User: The target is a blue (type 1) copper domain-containing protein from Haloferax.

Target sequence: MSSPKQNSPSFAPTNWRASFEVTADSENVDPRFGYVQTAAEAQGGNEPPVEPDHTIQLNIQPRENVEIPEFFFEPTGLHIEPGDTVKFNVATPHHNINAYHPRFGYRQRVPEETPPYSSPVLTAGDAWYYTFETEGVHDITCAPHELFGMVGRIVVGSATGPGANPVGEAPGGERARPPEFTAGTVLSDPALAPEKIVEKGSVSWSDVAAENKKLLLAPVSGHE

Starting minibinder sequence: MNLFRFFGDIVSDLIVNGKNDKESVEEAYEEIEEAANEALADEEYEELRKEILEKFREALENYGKTADIFEKITSAAQIMFSPRVLNVKDDVLQ

Model: All structures and effects on binding described here are model predictions, not measurements.

User: The first trial is Ile32Met, in the binder's second helix. How does it fare?

Model: It is predicted to be harmless, with no clear gain, so the starting design remains the parent. Neither isoleucine nor methionine keeps a contact with the target. The pose shifts, bringing binder Ile15 and Val16 against target Phe148 and Phe181, respectively, while contacts with target Phe11, Phe104 and Gly105 are lost. These changes may roughly cancel.

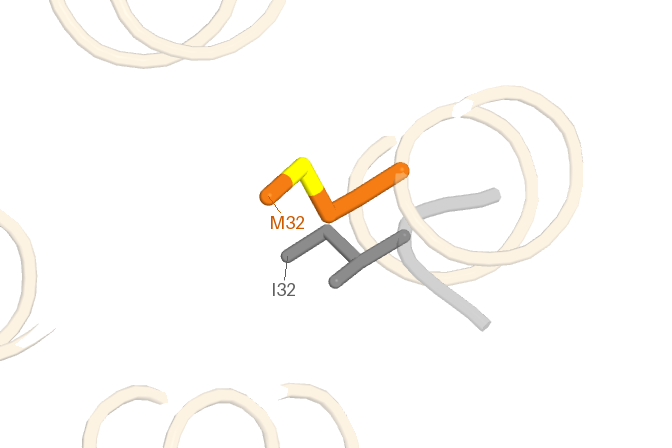
Ile32Met has no target residue near enough to draw; close-ups show the old side chain in gray, the new one in orange and target residues in blue. These views use one predicted model apiece and draw its polar contacts as dashes; some don't hold up in repeat predictions, and the text doesn't count them.

User: What about Asp68Tyr, in the loop before the binder's fourth helix?

Model: This mutation is predicted to be very harmful and is dropped. Neither residue contacts the target consistently, but the binder moves. Its Phe70 loses target Pro69, its Ile73 loses Phe148 and its Asn2 loses Gly105. Binder Val16 gains target Phe181, while binder Arg5 approaches the like charge of target Arg175. Aspartate often stabilizes the start of a helix, so its removal may unsettle the fourth helix.

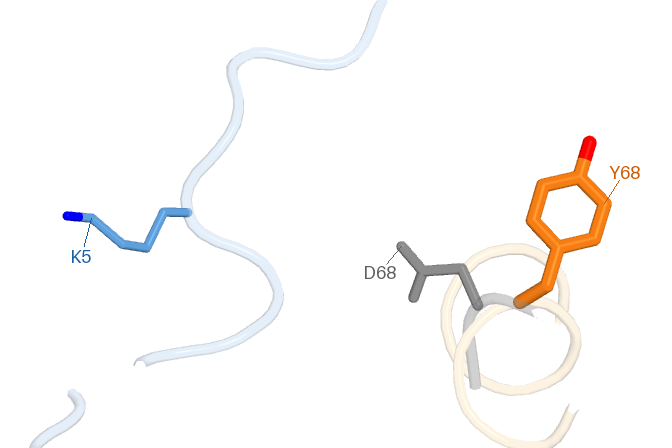
Asp68Tyr, shown with target Lys5.

User: What does Phe7Ile do in the binder's first helix?

Model: It is predicted to be very helpful, and this design becomes the parent. The contacts do not explain the gain, since position 7 has no lasting partner on the target before or after. The smaller, branched side chain may fit better within the binder's own fold.

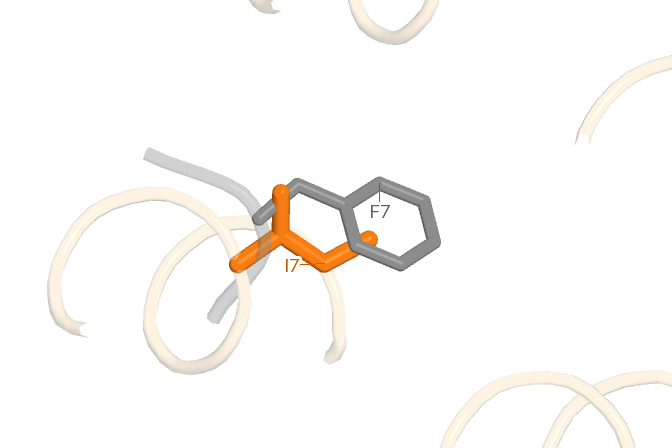
Phe7Ile, with no target residue close enough to show.

User: And Ile69Phe, at the start of the binder's fourth helix?

Model: The swap is predicted to be harmless, and the Phe7Ile parent stays. Isoleucine grazes target Ile68 and Phe148, whereas the larger ring finds no stable partner. In a shifted pose, binder Ile15 and Val16 reach target Leu147 and Phe181, but contacts with target Phe71, Gly105 and Pro144 are lost, and binder Arg5 nears the positive target Arg177. The interface rearranges without a net benefit.

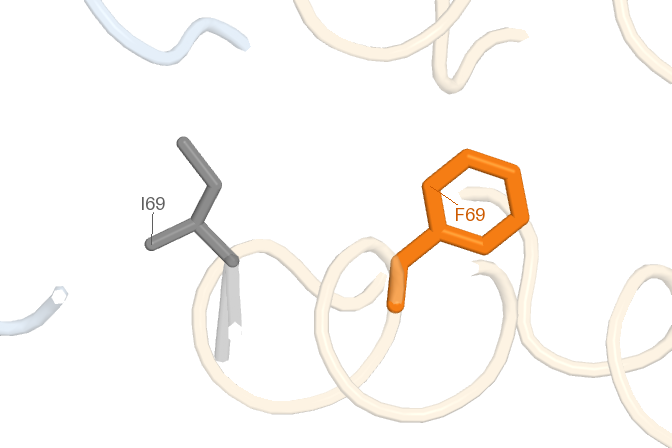
Ile69Phe, with the old binder overlaid on the new pose and no target residue within drawing range.

User: How does Val16Leu turn out in the binder's first helix?

Model: Leucine is predicted to be harmless here, but it is not adopted. Both hydrophobic side chains rest against target Leu217, so the extra carbon finds no new partner. Elsewhere, binder Leu86 picks up target Phe104, to no evident advantage.

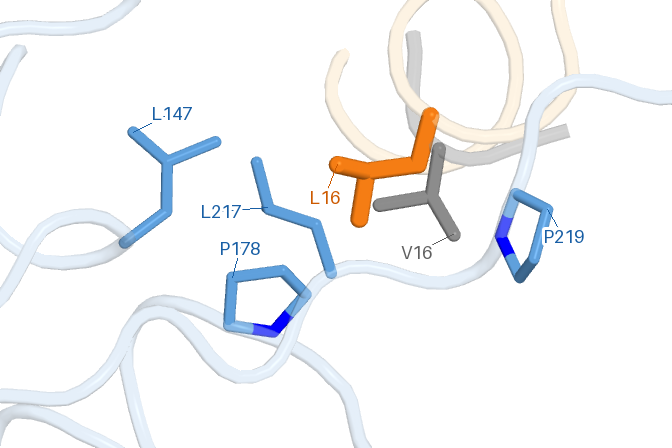
Val16Leu among target Leu147, Pro178, Leu217 and Pro219.

User: What happens with Phe81Tyr, in the binder's fourth helix?

Model: The prediction is a harmless change, leaving the parent as it is. Either ring lies against target Asn98, Phe104 and Ala143, which suggests that the site accommodates the hydroxyl without rewarding it. Binder Phe70 loses its contact with target Phe71 at no clear cost.

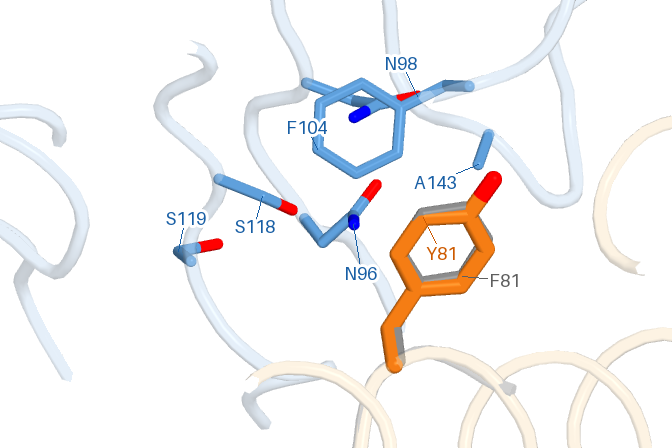
Phe81Tyr, with target residues including Asn98, Phe104 and Ala143.

User: What is the effect of Arg5Asn, in the binder's first helix?

Model: It is predicted to be harmful, so arginine stays. In the parent, binder Arg5 lies along target Arg175 and Arg177 and hydrogen-bonds to the backbone of Arg175. Asparagine instead touches target Gly105 and hydrogen-bonds to Arg177, while binder Leu86 gains target Phe33. The short polar side chain may be unable to replace the packing that arginine's long carbon stem provides.

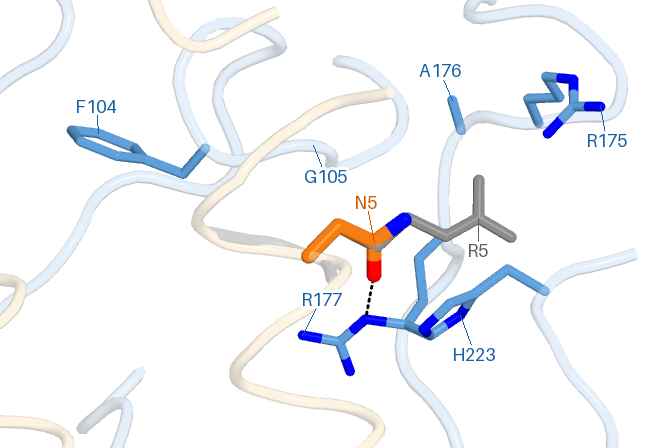
Arg5Asn near target Gly105, Arg175 and Arg177.

User: How about Leu86Phe, in the binder's fifth helix?

Model: This one is predicted to be very harmful and is not kept. Leucine sits against target Phe20 and Ser118, and its backbone hydrogen-bonds to target Arg103. With phenylalanine, the model cannot place the binder reliably, so no new contacts can be trusted. The rigid ring may be too bulky for the space leucine occupies.

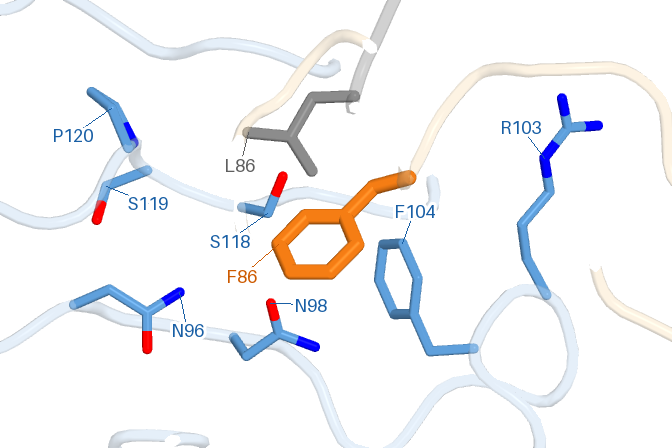
Leu86Phe, with target residues including Arg103, Phe104 and Ser118.

User: What comes of Lys72Leu, in the binder's fourth helix?

Model: Lys72Leu is predicted to be helpful, making Phe7Ile/Lys72Leu the parent. Position 72 holds no contact with the target in either form. However, binder Ile15 and Val16 both gain target Leu147, and binder Leu86 gains target Phe33. Leucine is hydrophobic and favors helices, so it may act indirectly by steadying the binder's helices against one another.

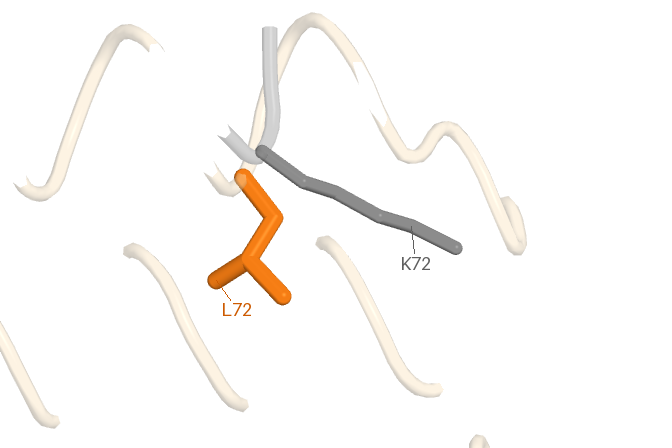
Lys72Leu, with no target residue near enough to appear.

User: And Leu86Asp, back in the binder's fifth helix?

Model: Aspartate is predicted to be harmful, and the parent keeps leucine. Here leucine touches target Phe33, Phe104 and Ser118, with its backbone bonded to target Arg103. Aspartate retains only Phe33. As the pose shifts, binder Ile73 gains target Phe148 and binder Phe81 gains Ser118, but binder Gln78 loses Phe11. A charge probably suits these aromatic neighbors poorly. Together with Leu86Phe, this suggests that both shape and hydrophobicity matter.

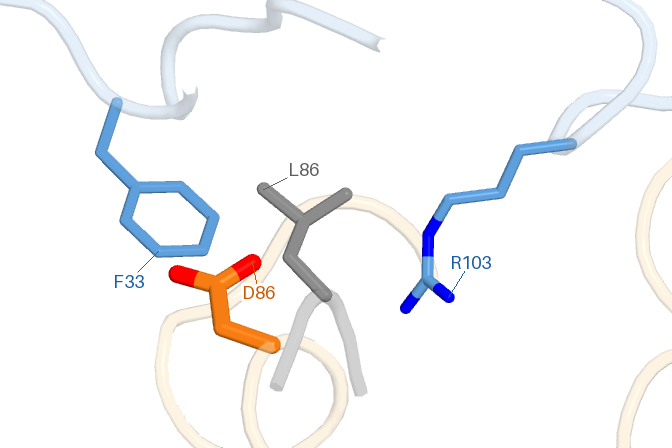
Leu86Asp beside target Phe33 and Arg103, with the old binder overlaid on the new pose.

User: How does Ile69Val do in the binder's fourth helix?

Model: It is predicted to be harmless and does not replace the parent. Isoleucine rests on target Ile68, while the shorter valine only brushes target Phe148. Binder Ile73 also gains Phe148. With both valine and phenylalanine tolerated, position 69 seems undemanding about the size of its hydrophobic side chain.

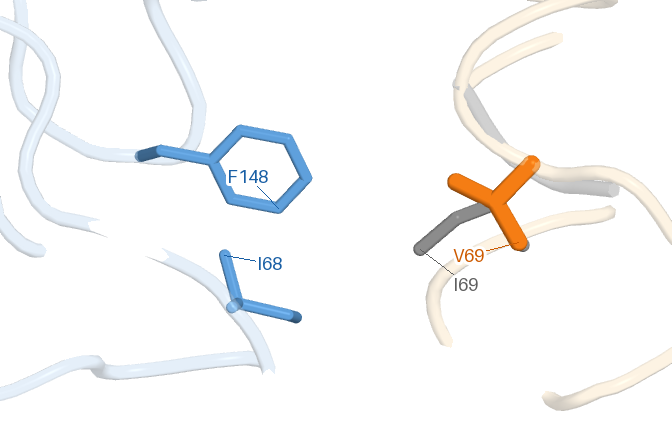
Ile69Val with target Ile68 and Phe148.

User: What about Thr74Ile, in the same helix?

Model: The mutation is predicted to be harmless, with the parent unchanged. Both residues lean on target His94. They share a branch at the beta carbon, so this contact may depend more on shape than on threonine's hydroxyl.

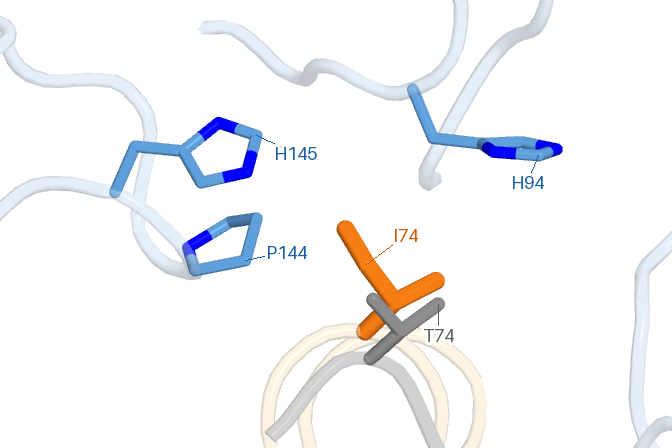
Thr74Ile next to target His94, Pro144 and His145.

User: What does Asn87Val do in the binder's fifth helix?

Model: Valine is predicted to be harmless, though not carried forward. Asparagine touches target Phe33, and valine adds target Phe20, as suits a nonpolar side chain. Target Phe11 trades binder Gln78 for binder Glu51, Ile52 and Ser82. The added contacts bring no clear improvement in predicted binding.

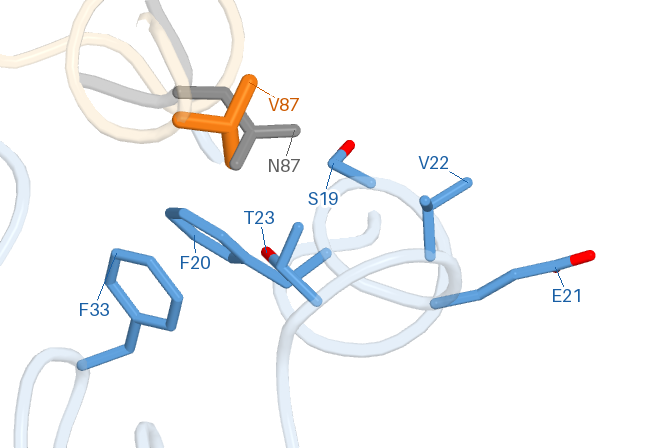
Asn87Val, with target residues including Phe20, Val22 and Phe33.

User: And Asn87Leu, at the same position?

Model: This too is predicted to be harmless, and asparagine stays. Leucine likewise keeps target Phe33 and adds Phe20. Binder Ser82 replaces Gln78 against target Phe11, and binder Pro83 reaches target Pro13. Position 87 appears to accept polar and nonpolar residues about equally.

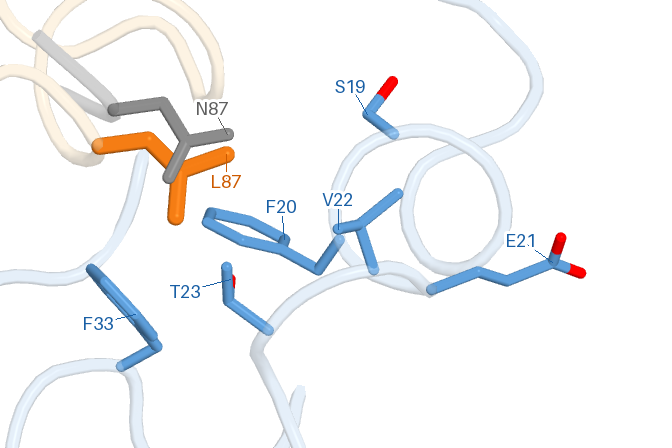
Asn87Leu near target Phe20, Val22 and Phe33.

User: How does Arg5Met fare in the binder's first helix?

Model: The model predicts a harmless swap, so the parent stands. Methionine gives up arginine's contacts with target Arg175 but still lies against target Arg177, and its own backbone hydrogen-bonds to that residue. Binder Ser82 also gains target Phe11. A positive charge at position 5 therefore seems dispensable.

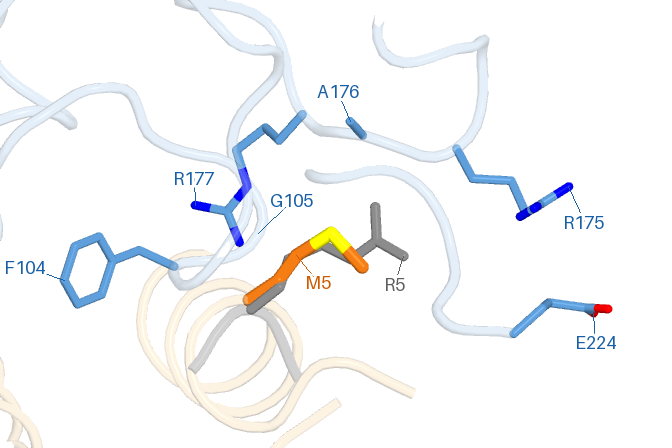
Arg5Met alongside target Gly105, Arg175 and Arg177.

User: What happens with Arg5Ile?

Model: Isoleucine is predicted to be harmless, again leaving the parent in place. It loses the hydrogen bond to target Arg175 and nestles against target Gly105, Tyr106 and Arg177, while binder Ile15 loses target Leu147. Arginine, methionine and isoleucine all pack against Arg177, whereas asparagine only hydrogen-bonds to it, so nonpolar surface may be what counts here.

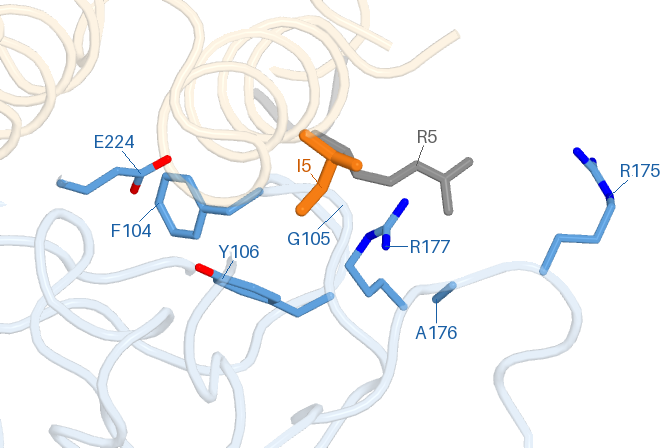
Arg5Ile with target Gly105, Tyr106, Arg175 and Arg177.

User: What is the effect of Asn17Asp, in the binder's first helix?

Model: It is predicted to be harmless and is not taken up. Asparagine only skims target Pro219, and aspartate has no regular partner. The new charge seems too peripheral to matter.

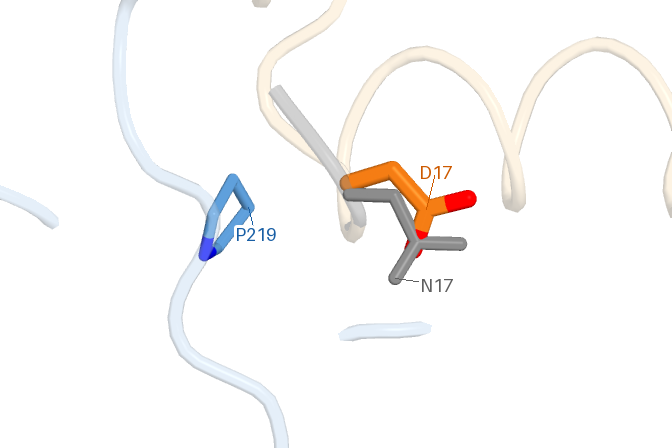
Asn17Asp beside target Pro219.

User: Which design is best overall, and what does this target want from a binder?

Model: The best is Phe7Ile/Lys72Leu, predicted to be far better than the start, with a confidently modelled interface.

Its sequence: MNLFRFIGDIVSDLIVNGKNDKESVEEAYEEIEEAANEALADEEYEELRKEILEKFREALENYGKTADIFELITSAAQIMFSPRVLNVKDDVLQ

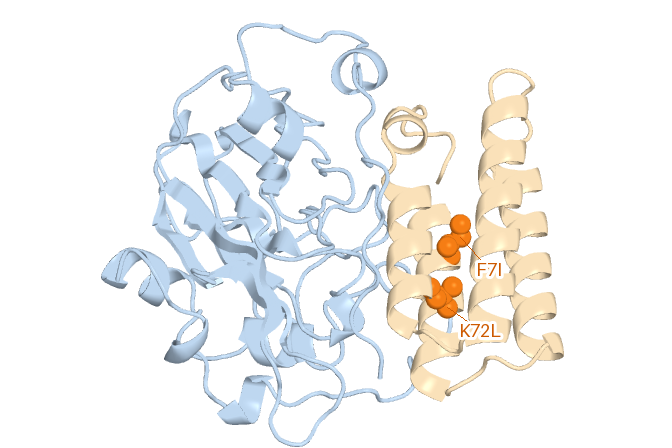
The whole final complex, with the target pale blue, the binder pale orange and the side chains changed by Phe7Ile/Lys72Leu as orange spheres.

The predictions favor a largely hydrophobic interface built around the binder's fourth helix. Its Phe70 meets target Ile68, Pro69, Phe71 and Phe148, its Ile73 and Ala77 meet target Pro144, and its aromatic residue at 81 meets target Asn98, Phe104 and Ala143. Binder Ile15 and Val16 cover target Leu147. Salt bridges join binder Asp9 to target Arg177, and binder Asp90 to target Arg32 and Arg103. Of these binder positions, only 16 and 81 are varied, so the others' importance is inferred from the structure.

The trials favor leucine at binder position 86 and a side chain at 5 with enough nonpolar surface to lie against target Arg177. They disfavor phenylalanine or aspartate at 86, asparagine at 5 and tyrosine in place of Asp68. Extra hydrophobic bulk at 16, 69, 74 or 87 brings no predicted gain. Both improvements come from aliphatic residues without stable target contacts, Ile7 and Leu72, which may support the fold that presents the interface.